Biochemist: Which surface of the target does this nanobody cover?

Structural biologist: A mostly helical face of a LOB domain-containing protein from Pentapetalae, with both hydrophobic and polar side chains. All the structures and binding effects we discuss are computed, not measured.

Biochemist: The target sequence is: MDPATAERLSQISREIQNIEAEKARGQETLAAFWEHLPPFDPAVVAAAMQQIVDRISGLENRRRALCREQEDLIIQAAAPNPPPPPPPPPQSSEK

The starting binder, our first reference, is: EVQLVESGGGQVETGGSLRLSCQASGSTSSILFEAWFRQRPGKEREFVATIHIKSGVTTYGSSVKGRFTISRDNAKSTVYLQMNSLKPEDTAVYYCYAISYRATSWGQGTQVTVSS

Numbering runs sequentially along each chain, with no antibody scheme. Binder Ala103, in CDR3, grazes target Pro42. If I introduce p.Ala103Ser, does predicted binding go down?

Structural biologist: No, it holds about steady, and the reference stays. Serine makes no stable contact, and binder Phe47 loses target Ala31. Position 103 seems peripheral.

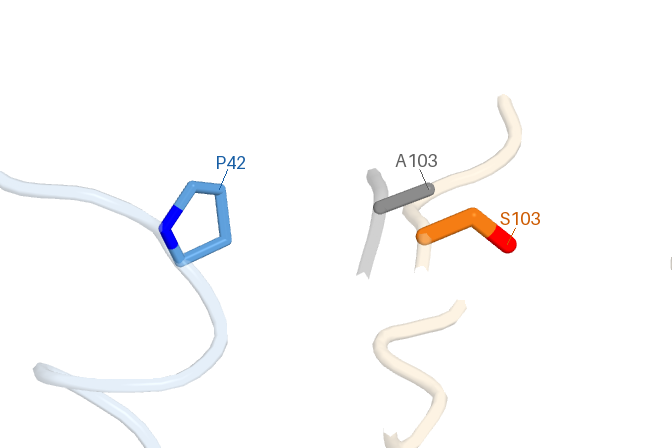
Binder p.Ala103Ser near target Pro42, with the old side chain gray, the new one orange and target residues blue. Only one of the repeated predictions is pictured each time, with dashes for its possible hydrogen bonds; the description keeps to bonds found in a majority of the models.

Biochemist: Binder Thr50, in CDR2, rests against target Trp34. True or false: p.Thr50Ile would outperform the reference.

Structural biologist: False, it is predicted to underperform. No reliable pose emerges, so I can only guess that the larger side chain crowds the tryptophan.

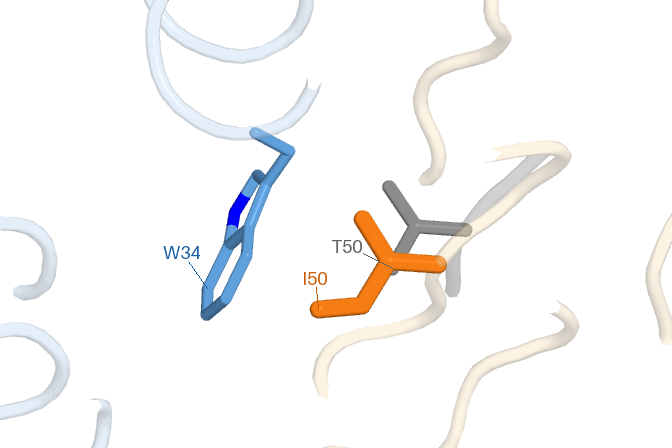
Binder p.Thr50Ile beside target Trp34.

Biochemist: Binder Phe33, in CDR1, lies against target Trp34, Met49 and Val53. Binder His52, in CDR2, hydrogen-bonds to target Gln50 and touches Val53. With p.Phe33Gly and p.His52Phe together, would binding remain the same?

Structural biologist: No, it is expected to decrease. Glycine holds no steady contact, while Phe52 meets target Leu30, Met49 and Val53 without the hydrogen bond. Binder Thr59 also loses its bond to target Gln27's backbone. Either substitution could be responsible.

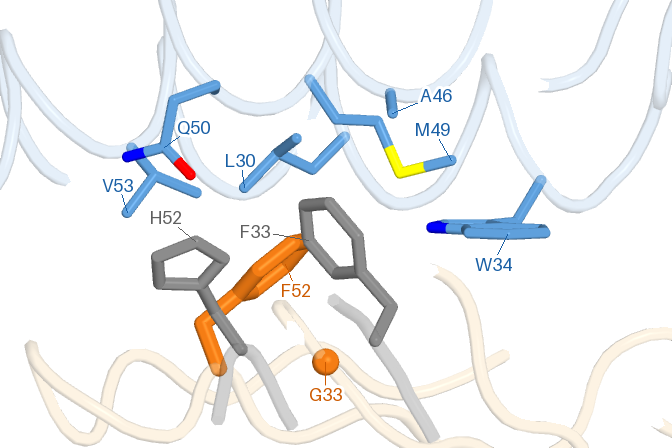
Binder p.Phe33Gly and p.His52Phe with target Leu30, Trp34, Met49, Gln50 and Val53.

Biochemist: Might p.Phe33Pro, replacing the same ring on target Trp34, Met49 and Val53, bind more poorly?

Structural biologist: Yes, far poorer binding is expected, with no dependable pose. Proline probably cannot span that patch, and it may distort the backbone.

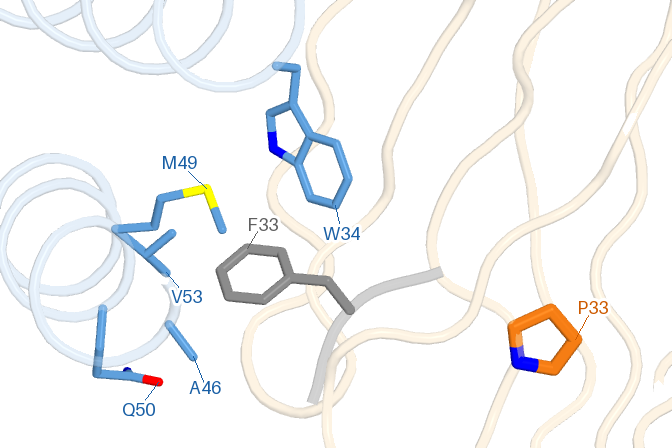
Binder p.Phe33Pro laid onto the earlier design's pose, near target Trp34, Met49 and Val53.

Biochemist: In CDR3, binder Tyr101 brushes target Pro42 and Ala43, and binder Ala103 brushes Pro42. How would p.Tyr101Phe with p.Ala103Ser change the interaction?

Structural biologist: Hardly at all in the prediction, so the reference stands. Phe101 skims target Ala43, Ser103 skims Pro42, and binder Phe33 gains target Ala46. The tyrosine hydroxyl appears dispensable here.

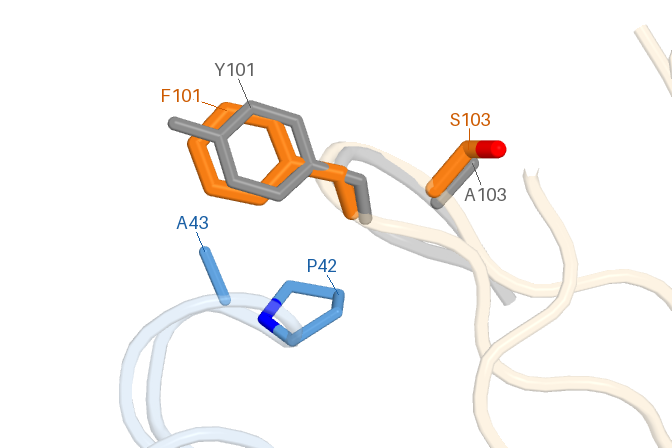
Binder p.Tyr101Phe and p.Ala103Ser near target Pro42 and Ala43.

Biochemist: Binder His52 bonds to target Gln50 and leans on Val53. If I introduce p.His52Met, does binding go down?

Structural biologist: Yes, predicted binding drops sharply, and the pose is uncertain. Methionine is a poor hydrogen-bonding partner, so histidine's polar ring probably matters.

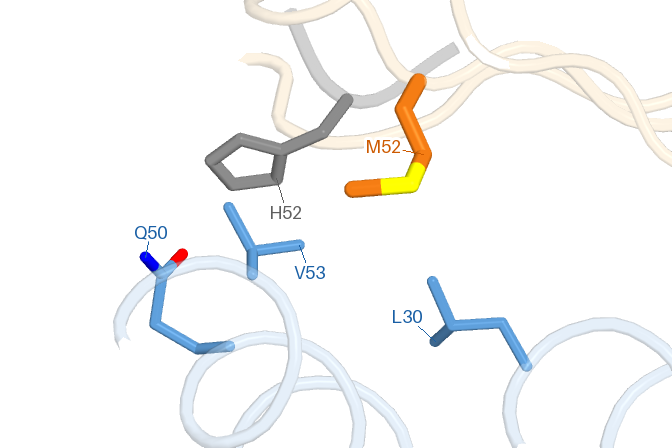
Binder p.His52Met with target Leu30, Gln50 and Val53.

Biochemist: True or false: p.Phe33Val, at the ring covering target Trp34, Met49 and Val53, would beat the reference.

Structural biologist: False, it is predicted to fall far short, without a trustworthy pose. Valine is hydrophobic but probably too short to bridge those residues.

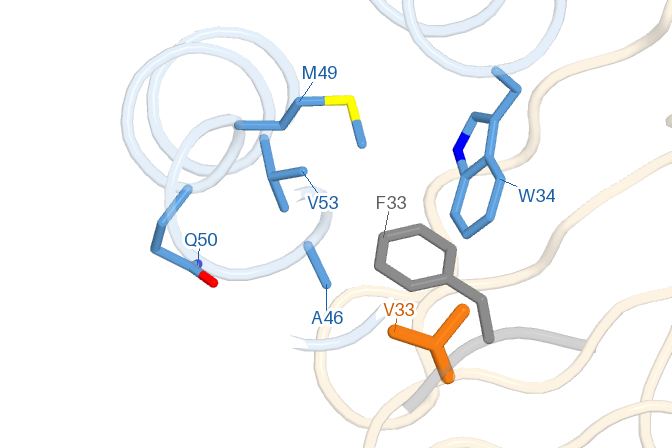
Binder p.Phe33Val near target Trp34, Met49 and Val53.

Biochemist: If p.Phe33Met, facing those same three target residues, were the only difference, would binding remain the same?

Structural biologist: No, it is predicted to decrease, though less than with valine or proline. Methionine keeps target Trp34 and Met49 but loses Val53. Its length may partly compensate for the missing ring.

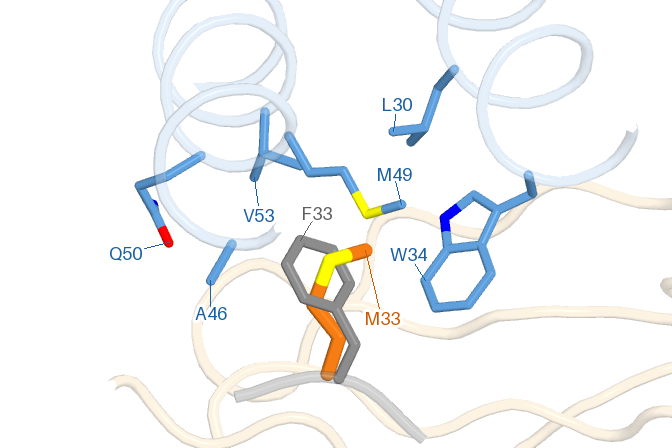
Binder p.Phe33Met with target Trp34, Met49 and Val53.

Biochemist: Binder Ser55, in CDR2, grazes target Val53 and Ser57, while binder Thr104, in CDR3, sits against target Pro42. Might p.Ser55Ala with p.Thr104Ser bind more poorly?

Structural biologist: No, predicted binding improves, and this mutant becomes the reference. Both new residues touch the same partners only lightly. Elsewhere, binder Phe33 gains packing against target Leu30, binder His52 against target Gln50, and binder Ile99 against target Pro42. Smaller side chains may let the binder settle, but neither substitution can be credited alone.

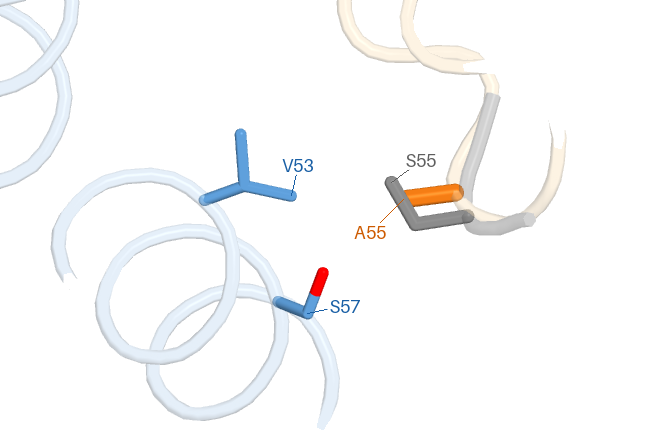
Binder p.Ser55Ala near target Val53 and Ser57.

Biochemist: In this reference, binder Val57, in CDR2, contacts target Ile56. How would p.Val57Ile change the interaction?

Structural biologist: It is predicted to strengthen it, so we carry it forward in the reference. Isoleucine touches both target Val53 and Ile56. Its extra carbon probably fills space along this hydrophobic side of the helix.

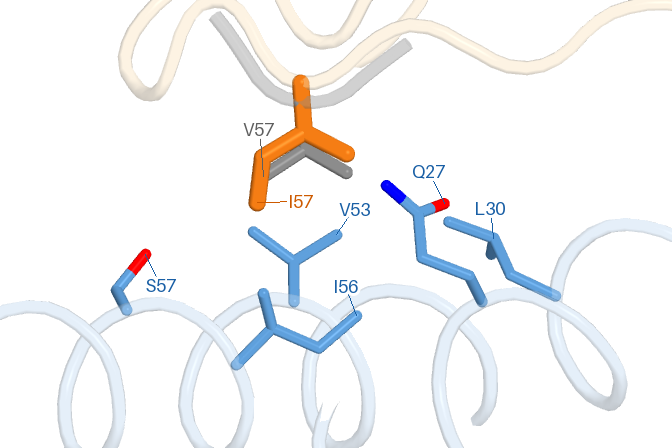
Binder p.Val57Ile with target Val53, Ile56 and neighboring residues.

Biochemist: Next door, binder Thr58 just brushes target Gln27. If I introduce p.Thr58Pro, does binding go down?

Structural biologist: Yes, it drops in the prediction. Proline still brushes Gln27, but binder Phe33 loses target Leu30 and binder Ile57 loses target Val53. A constrained backbone lacking its amide hydrogen may displace those side chains.

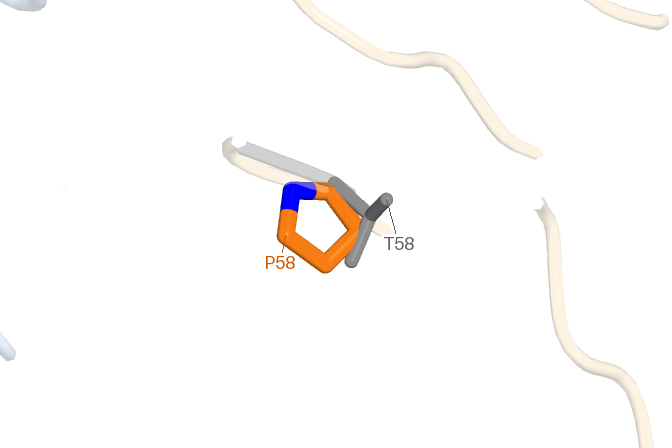
Binder p.Thr58Pro, with no target residue close enough to be drawn.

Biochemist: Binder Phe33 now covers target Leu30, Trp34, Met49 and Val53. Binder Ile99, in CDR3, meets target Pro42, Ala46 and Met49. True or false: p.Phe33Met with p.Ile99Leu would outperform the reference.

Structural biologist: False, it is predicted to do far worse. Met33 loses target Val53 and Leu99 loses target Met49, although binder Tyr101 gains a backbone-to-backbone hydrogen bond with target Ala43. Thinner hydrophobic packing may outweigh that bond.

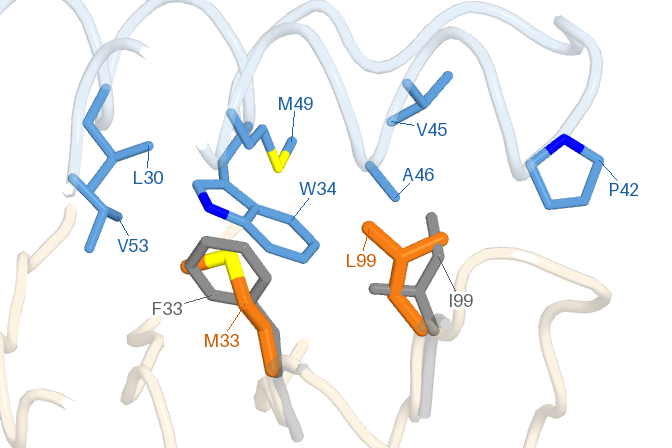
Binder p.Phe33Met and p.Ile99Leu with target Leu30, Trp34, Pro42, Ala46, Met49 and Val53.

Biochemist: If p.Ile99Leu, facing target Pro42, Ala46 and Met49, were the only difference, would binding remain the same?

Structural biologist: Yes, predicted binding is about the same, and we keep isoleucine. Leucine retains target Pro42 and Ala46, and losing Met49 seems tolerable. That points to p.Phe33Met, alone or in combination, as the previous mutant's problem.

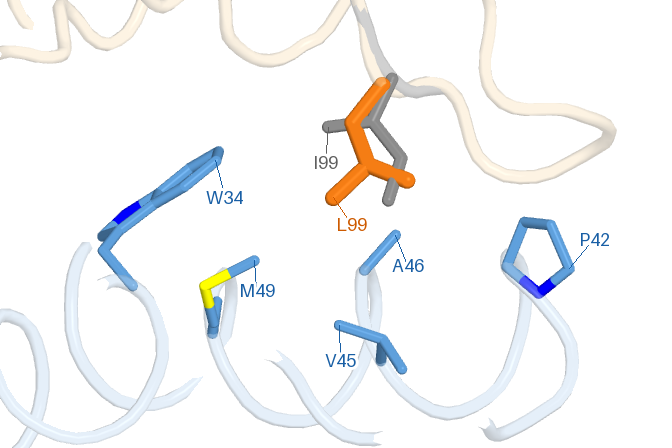
Binder p.Ile99Leu near target Pro42, Ala46 and Met49.

Biochemist: Binder Phe33 touches target Leu30, Trp34, Met49 and Val53, and binder Ile57 touches target Val53 and Ile56. Might p.Phe33Ile with p.Ile57Met bind more poorly?

Structural biologist: Yes, much poorer binding is expected, with no convincing pose. Losing the ring would fit the other results at 33, but methionine's share is unknown.

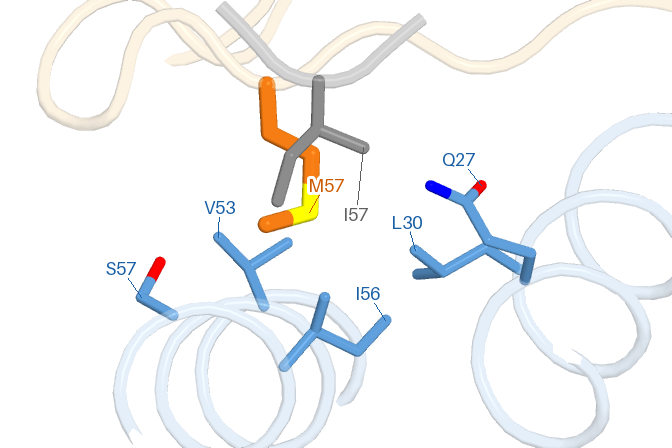
Binder p.Ile57Met with target Val53, Ile56 and neighboring residues.

Biochemist: Binder Thr50 rests on target Trp34, and binder Ser100, in CDR3, skims target Pro42 and Ala46. How would p.Thr50Ile with p.Ser100Ala change the interaction?

Structural biologist: It is predicted to weaken it greatly. Ile50 contacts target Trp34 and Met49, and Ala100 skims only Pro42. Binder Ile99 gains Trp34, but binder Phe33 and Ala35 both lose it, and Phe33 also loses target Leu30. Crowding at 50 is plausible, though alanine may contribute.

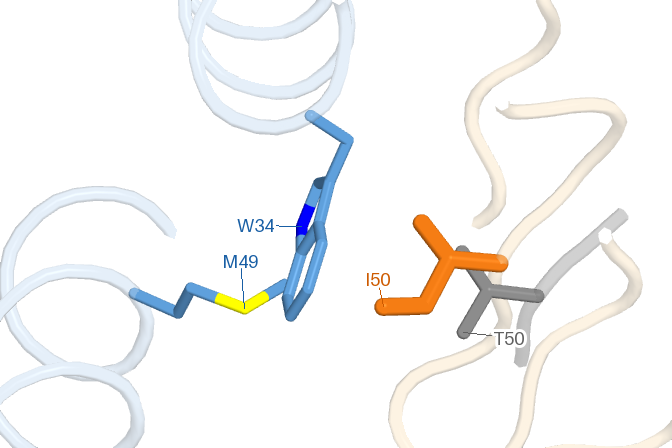
Binder p.Thr50Ile with target Trp34 and Met49.

Biochemist: Binder Thr50 lies against target Trp34, and binder Ser104 grazes target Pro42. If I introduce p.Thr50Phe with p.Ser104Tyr, does binding go down?

Structural biologist: Yes, predicted binding falls steeply, and no reliable pose remains. Either ring could be too bulky for its site.

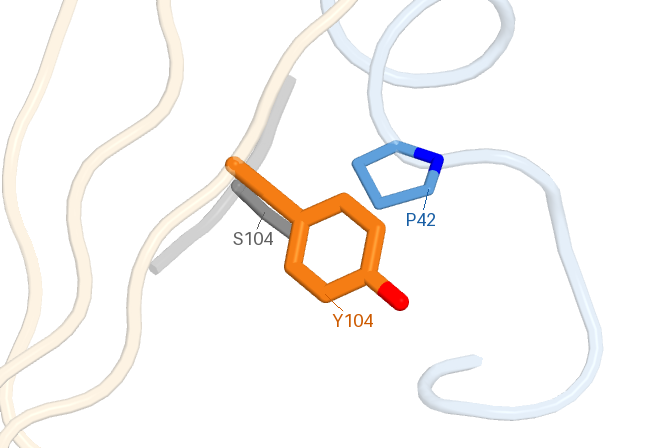
Binder p.Ser104Tyr near target Pro42.

Biochemist: Which design comes out best overall?

Structural biologist: The one carrying p.Ser55Ala, p.Val57Ile and p.Thr104Ser. It is predicted to bind far better than the start, with moderate confidence in its interface.

Its sequence is: EVQLVESGGGQVETGGSLRLSCQASGSTSSILFEAWFRQRPGKEREFVATIHIKAGITTYGSSVKGRFTISRDNAKSTVYLQMNSLKPEDTAVYYCYAISYRASSWGQGTQVTVSS

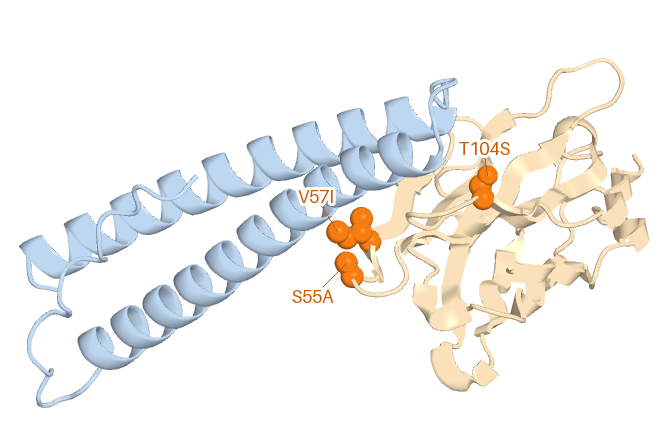
The final complex, with the target pale blue, the binder pale orange and side chains that differ from the start as orange spheres.

Biochemist: So what does this target want from a binder?

Structural biologist: The predictions favor enclosing target Trp34 with binder Phe33, Ala35, Phe37, Phe47, Thr50 and Tyr97, though only 33 and 50 are varied here. They favor phenylalanine's broad ring at 33 and a compact residue at 50. Binder His52 and Thr59 supply modelled hydrogen bonds to target Gln50 and Gln27.

Isoleucine suits binder position 57, against target Val53 and Ile56, and either isoleucine or leucine suits 99, against target Pro42 and Ala46. Alanine at 55 and serine at 104 are favored as a pair, while 101 and 103 tolerate conservative changes. The predictions argue against giving up the ring at 33 or the histidine at 52, adding bulk at 50, and placing proline at 58.